# Designing a minibinder for a MEDS domain-containing protein

The target was a MEDS domain-containing protein from Nitrososphaerota.

Target sequence: MLVMISSDFKQSLAISRLCDDILESNERIFFVSSINYNGRVFESRSRNDSVLTKLSKSETEMFFMQRTLQTSLSKEFDDIVGPLNFITVQRETFLELIFPYTEGLILVVCDLDVVPNYLAKRILFVLRDFDWASKNSQIYNA

Starting binder sequence: PTEEEFEQALDEALNAARQQYPDALDRILEKHGLTPDNRGEPLKNPDLQRDVAQAFADLMQSFTDDWREIVRAHQ

Every structure and outcome described here is a computed prediction, and none was verified by measurement.

## D11H

In the binder's first helix, D11 lay against the target's N38 and formed a salt bridge with its R40. In this model, replacing it with histidine appeared to leave the binder worse at binding the target.

H11 still touched N38, but the salt bridge disappeared, as did a backbone hydrogen bond between binder E7 and R40. A mostly neutral histidine was probably a poorer partner for arginine. The starting design remained the parent sequence, the best so far and the basis for the next mutant.

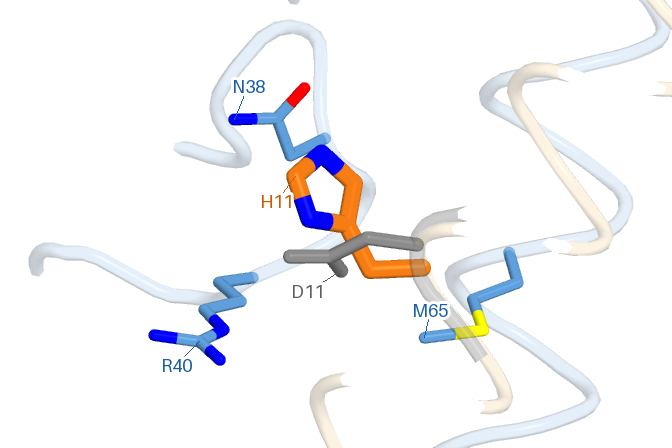
D11H beside target N38, R40 and M65, with the old side chain in gray, the new one in orange and target residues in blue. Only one of the repeated predictions is pictured each time, with dashes for its possible hydrogen bonds; the text goes by what most predictions agree on, which may be fewer bonds.

## D11E/Y21K

This mutant lengthened the acid facing target R40 and put lysine in place of binder Y21, which rested on the target's L73 and E76. After D11E/Y21K, the binder was predicted to show a large loss in affinity relative to the parent sequence.

The model could not place it reliably on the target, so there were no new contacts to read. Losing the aromatic ring over L73 may have hurt, but the replacements could not be judged separately.

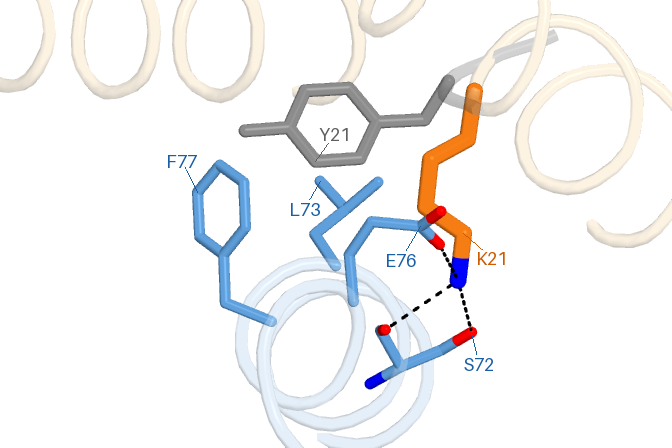
Y21K with target S72, L73, E76 and F77.

## W67F

W67, in the binder's third helix, sat against the target's S58, E61 and M62. According to the prediction, the W67F mutant bound the target far better than the parent sequence.

Phenylalanine kept those neighbors and also reached target M65, while binder V71 settled against S58. The smaller ring probably fitted more comfortably among the flexible, nonpolar methionines. Binder R18 lost its hydrogen bond to target S72, but W67F became the parent sequence.

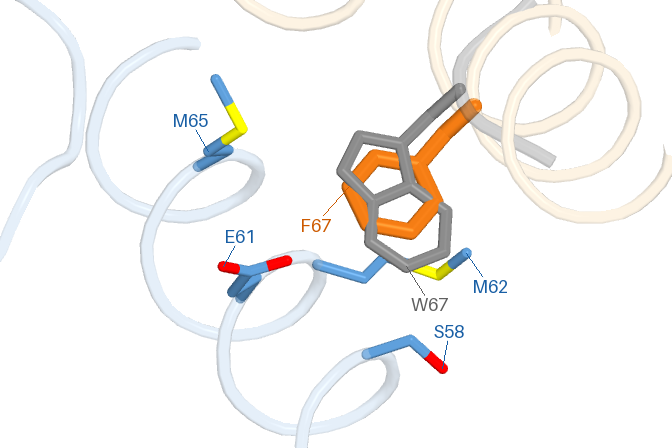
W67F among target S58, E61, M62 and M65.

## R18Y/F56S

Binder R18, in the first helix, touched target S72 and hydrogen-bonded to the backbone of Y37. Binder F56, in the third, covered target Q70 and L73. With R18Y/F56S, the modelled association seemed to deteriorate sharply.

Y18 preserved the arginine's contacts and added target L69, whereas S56 only grazed L73, and binder M60 lost touch with that leucine too. Uncovering L73 was a plausible cause, though neither replacement was tested alone.

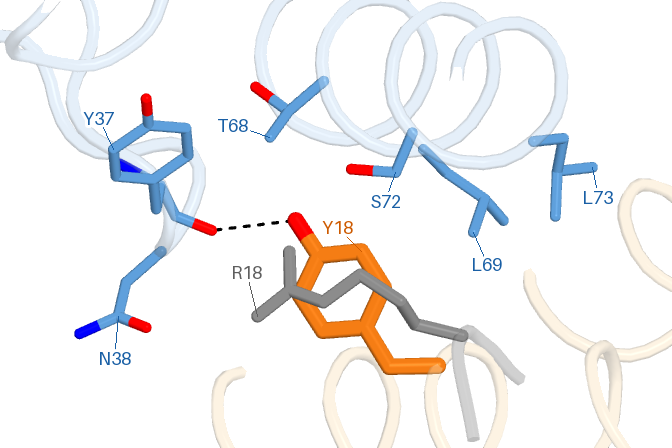
R18Y near target Y37, L69, S72 and L73.

## F67I

The binder's F67, lying against target S58, E61, M62 and M65, was changed to isoleucine. The computed call for F67I was that binding was far down.

Of those partners, I67 retained only M62. A short, branched side chain probably could not span the patch as a flat ring did. Together with the tryptophan result, this suggested that size and shape mattered as well as hydrophobicity. F67 stayed.

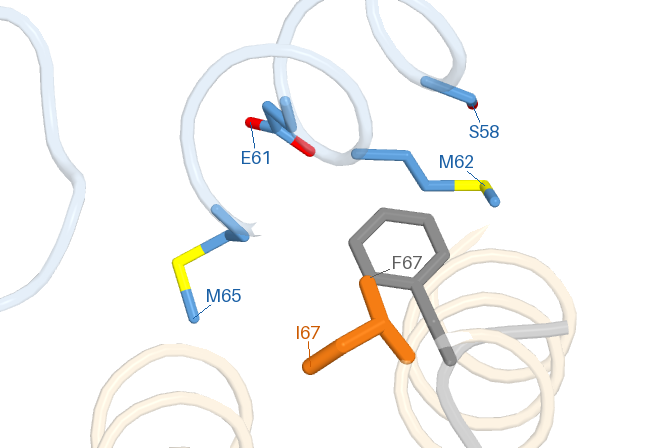
F67I with target S58, E61, M62 and M65.

## Y21F

This replacement removed the hydroxyl from binder Y21, the ring against target L73 and E76. In the model, the Y21F mutant engaged the target about as strongly as the parent sequence did.

F21 held the same partners and added target F77, while binder M60 slipped off L73. The hydroxyl apparently contributed little. With no clear gain, the parent sequence kept its tyrosine.

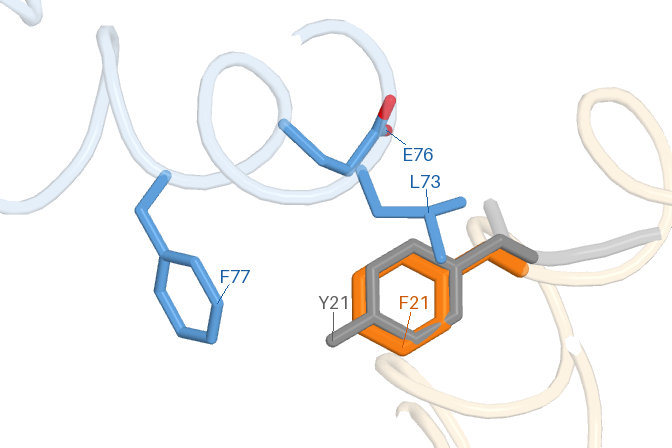
Y21F beside target L73, E76 and F77.

## F6R

Near the start of the first helix, binder F6 made only glancing contact with target E61. In this model, F6R appeared to leave the binder better at binding the target.

R6 formed a salt bridge with E61, although it also came near the target's positive K57. Binder E3 paired with K57 while approaching the like-charged E61. Trading an underused ring for a complementary charge probably outweighed the repulsions, and F6R joined W67F in the parent sequence.

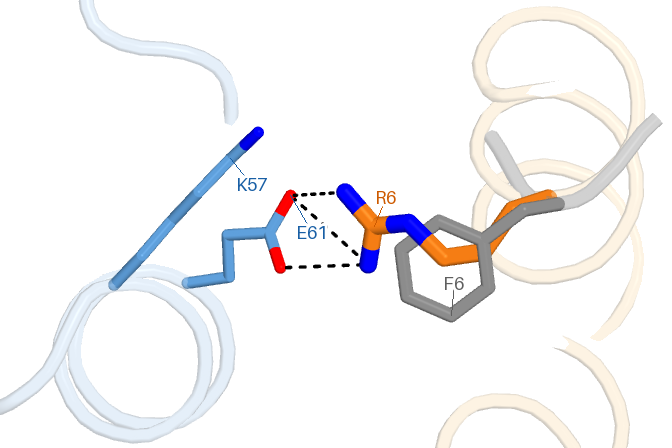
F6R with target K57 and E61.

## R18Y/F56T

Tyrosine again replaced binder R18, next to target Y37 and S72, and this time threonine replaced binder F56, over target Q70 and L73. After R18Y/F56T, the binder was expected to lose affinity relative to the parent sequence.

Y18 again kept the hydrogen bond to Y37's backbone and reached target L69, but T56 scarcely met L73. Like serine, threonine was probably too small and polar to stand in for the ring, although a cost from Y18 could not be excluded.

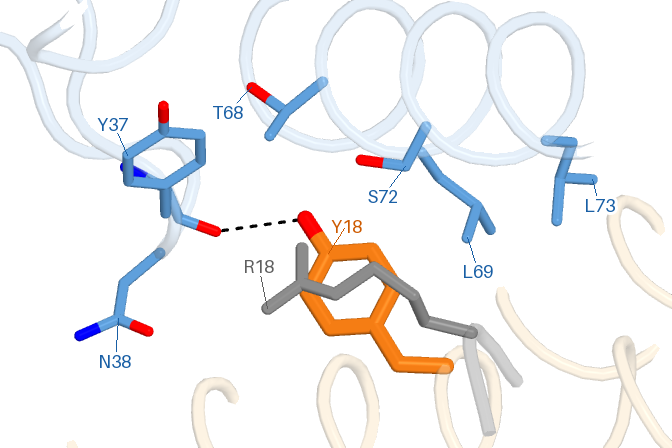
R18Y alongside target Y37, N38, L69 and S72.

## E7R

Binder E7, in the first helix, leaned on target R40, shared a backbone hydrogen bond with it, and lay near the target's negative E61. With the charge reversed by E7R, the predicted association seemed to hold.

R7 kept the hydrogen bond and the packing, but now placed its positive charge beside R40. One repulsion had perhaps been exchanged for another, and the replacement was not kept.

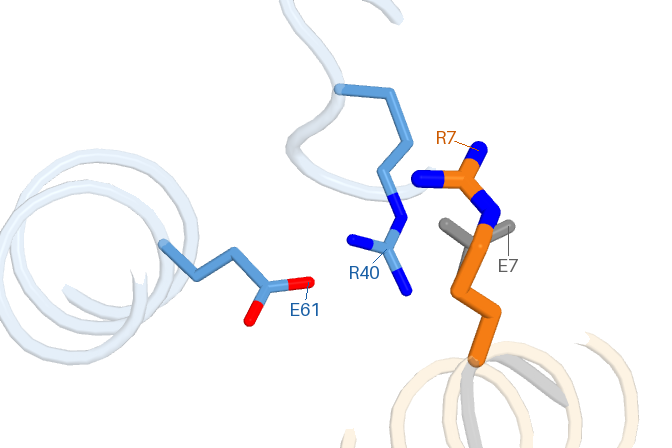
E7R with target R40 and E61.

## L14I

In the middle of the first helix, binder L14 nestled against target N38, M65 and L69. The model's call for L14I was that binding was essentially flat.

I14 kept these contacts and added target T68. Elsewhere, binder N15 gained a hydrogen bond to N38, and binder F63 lost contact with target Q66. The site seemed to accept either of these equally sized nonpolar side chains, and leucine stayed.

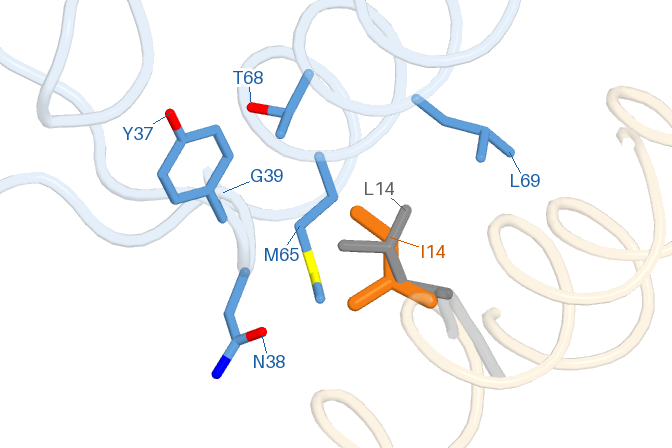
L14I among target N38, M65, T68 and L69.

## P42L/L59A

P42, in the binder's second helix, had no consistent contact with the target, while L59, in its third, touched target L73. According to the prediction, the P42L/L59A mutant bound better than the parent sequence.

L42 lay against target F77, and A59 only brushed L69 and L73. Binder R39 gained a salt bridge to target E76 and a hydrogen bond to its backbone, and binder R18 recovered its bond to target S72. Closer engagement of the second helix may explain the gain, but the credit belonged to the pair. Both replacements entered the parent sequence.

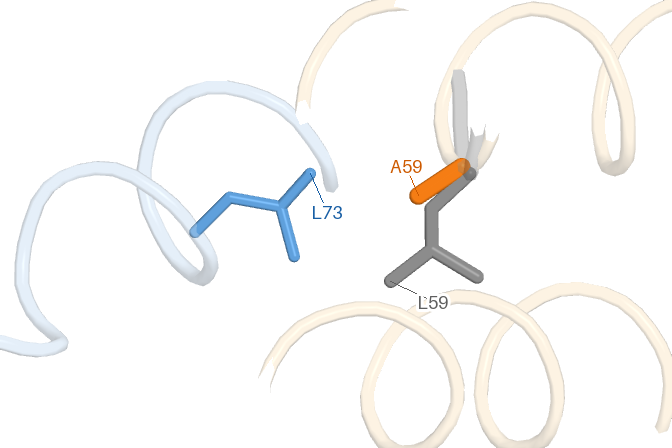
L59A beside target L73.

## L43F

Next along the second helix, binder L43 also rested on target F77. In the model, the L43F mutant engaged the target about as strongly as the parent sequence did.

The ring kept F77 and extended to target V81. Leucine perhaps already supplied most of the useful nonpolar contact here, and it was retained.

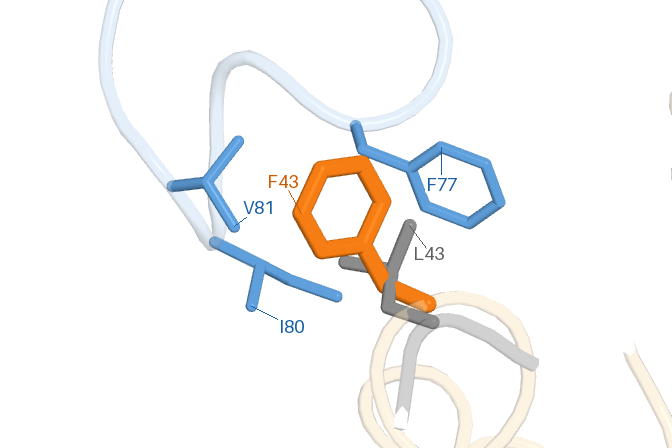
L43F with target F77, I80 and V81.

## L43Y

The same binder leucine, against target F77, was then changed to tyrosine. In this model, L43Y appeared to leave the binder no better or worse at binding the target.

Y43 touched F77 and V81, as phenylalanine had, while binder R39 lost its contact with F77. The position seemed to have room for a ring without rewarding one, so the parent sequence was unchanged.

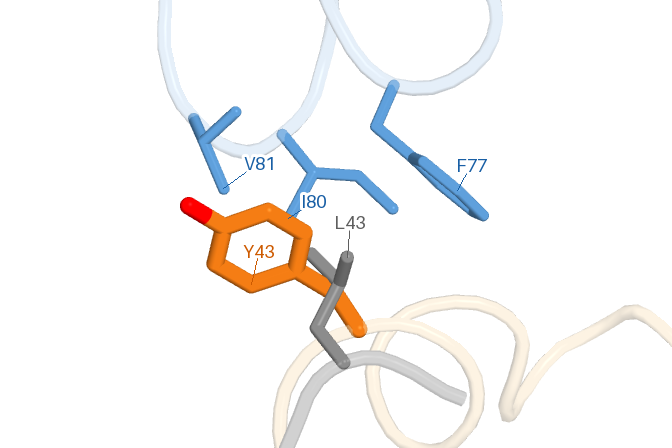
L43Y near target F77, I80 and V81.

## L25F

Binder L25, late in the first helix, lay against target E76 and F77. With L25F, the computed association seemed to deteriorate greatly.

F25 kept those neighbors and reached target I80, but binder R39 lost its salt bridge and hydrogen bond to E76, along with its contact with F77. The larger ring probably crowded out the arginine. A replacement can gain contacts of its own while costing a neighbor more valuable ones.

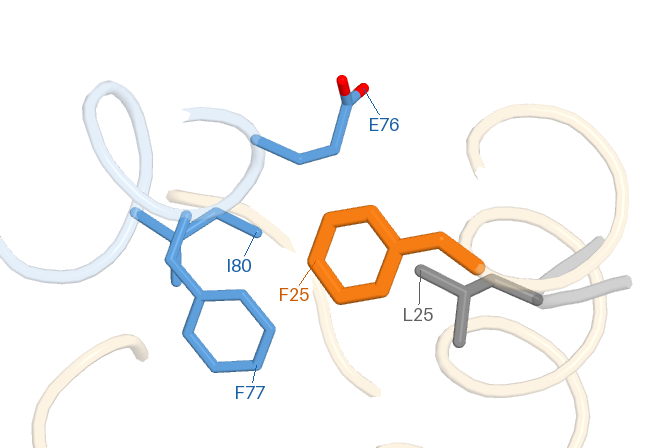
L25F with target E76, F77 and I80.

## D11H in the updated parent sequence

Binder D11 still touched target N38 and paired with R40 when histidine was tried again, now alongside F6R/P42L/L59A/W67F. After D11H, the binder was predicted to roughly match the parent sequence in affinity.

H11 again kept N38 and gave up the salt bridge, but this time no contacts were lost elsewhere. The revised interface may have depended less on that charge pair, a reminder that a replacement's effect can change with its background. D11 stayed.

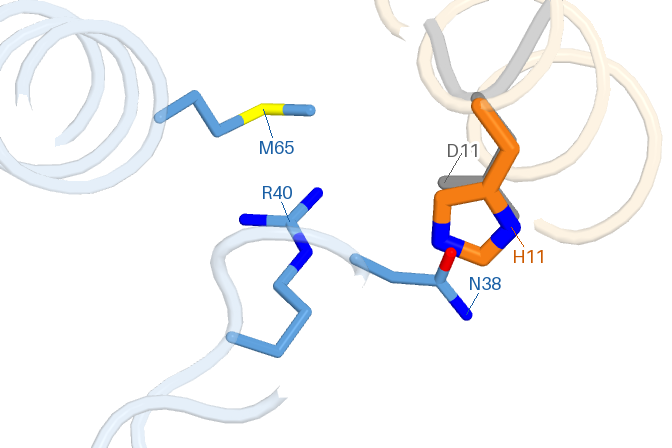
D11H with target N38, R40 and M65.

## L14Y/L25Y

Tyrosines replaced binder L14, which touched target N38, M65 and L69, and binder L25, which touched target E76 and F77. According to the prediction, this mutant bound far worse than the parent sequence.

Y14 added contacts with target Y37 and T68 and hydrogen-bonded to Y37's backbone, a bond that binder R18 lost. Y25 touched only F77, from which binder R39 and L43 both withdrew. The bulky rings probably displaced their neighbors, echoing L25F, though each tyrosine's share was unresolved.

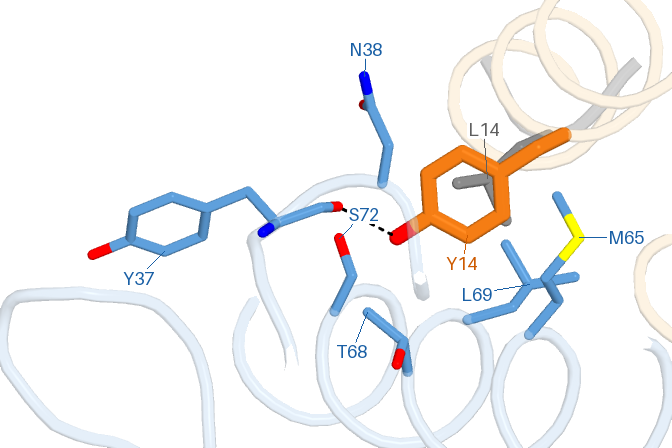
L14Y among target Y37, N38, M65, T68 and L69.

## F63D

In the third helix, binder F63 lay across target M65, Q66 and L69. The predicted call for F63D was that binding was steeply down.

No dependable bound arrangement emerged, so contacts could not explain the result directly. Aspartate would remove a broad nonpolar surface and put a charge beside methionine and leucine, where shedding its surrounding water would probably be costly.

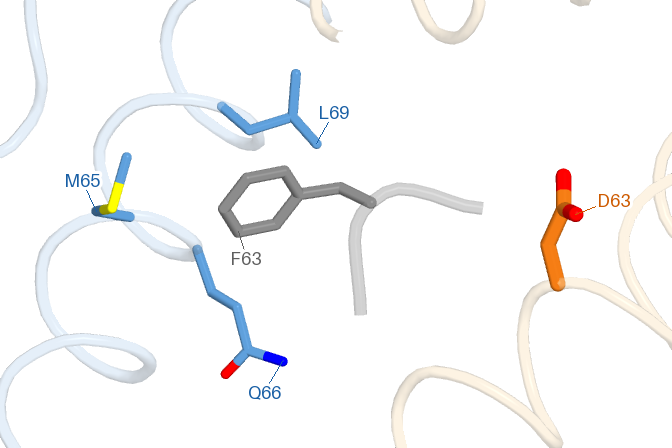
F63D laid onto the earlier design's pose, with target M65, Q66 and L69.

## L43P/F56E

Proline replaced binder L43, against target F77, and glutamate replaced binder F56, against target Q70 and L73. In the model, the L43P/F56E mutant engaged the target less strongly than the parent sequence did.

P43 made no lasting contact, E56 only skimmed L73 and F77, and binder R39 lost its bonds to target E76. Proline can distort a helix and glutamate is a poor match for a nonpolar patch, so either or both could have been responsible. Neither was kept.

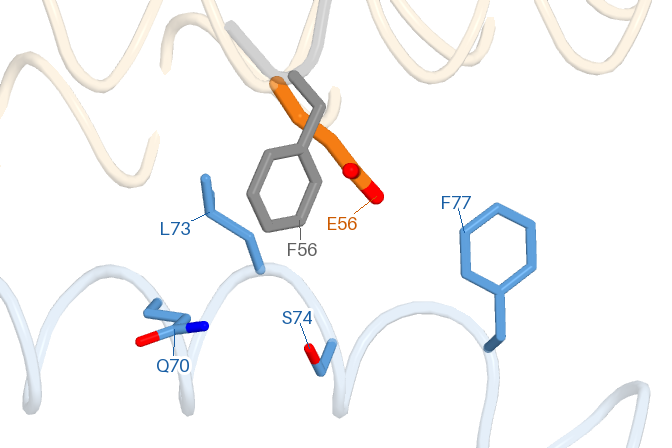
F56E with target Q70, L73, S74 and F77.

## F6R/P42L/L59A/W67F and what the target wants

The best design overall was F6R/P42L/L59A/W67F. It was predicted to bind far better than the starting sequence, with a confidently modelled interface.

Final binder sequence: PTEEEREQALDEALNAARQQYPDALDRILEKHGLTPDNRGELLKNPDLQRDVAQAFADAMQSFTDDFREIVRAHQ

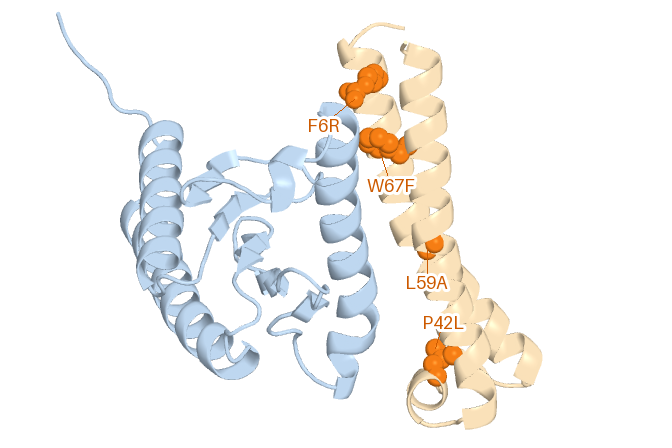
The whole final complex, with the target in pale blue, the binder in pale orange and side chains that differ from the start as orange spheres.

The predictions favored a binder that covered the target's nonpolar helical stripe of M62, M65, L69, L73 and F77. Binder L10, L14, A17, Y21 and L25 supplied that cover from the first helix, and F56, M60, F63 and F67 from the third. Position 67 preferred phenylalanine to tryptophan or isoleucine, and 25 did best with leucine. Position 14 accepted leucine or isoleucine, 21 tyrosine or phenylalanine, and 43 leucine or either of those rings. Leucine at 42 was favored in combination with alanine at 59.

Around this core, the predictions favored complementary polar side chains: binder R6 with target E61, R18 with target Y37 and S72, and R39 with target E76 and D79. Binder D11 paired with target R40, though its value depended on the background.

The modelled results argued against aspartate at 63 and bulky rings at 25. Less certainly, because these came only in paired replacements, they also argued against small polar or charged residues at 56, lysine at 21, tyrosine at 14 and proline at 43. Overall, they favored side chains sized to cover the stripe while leaving the neighboring arginines room to reach the target.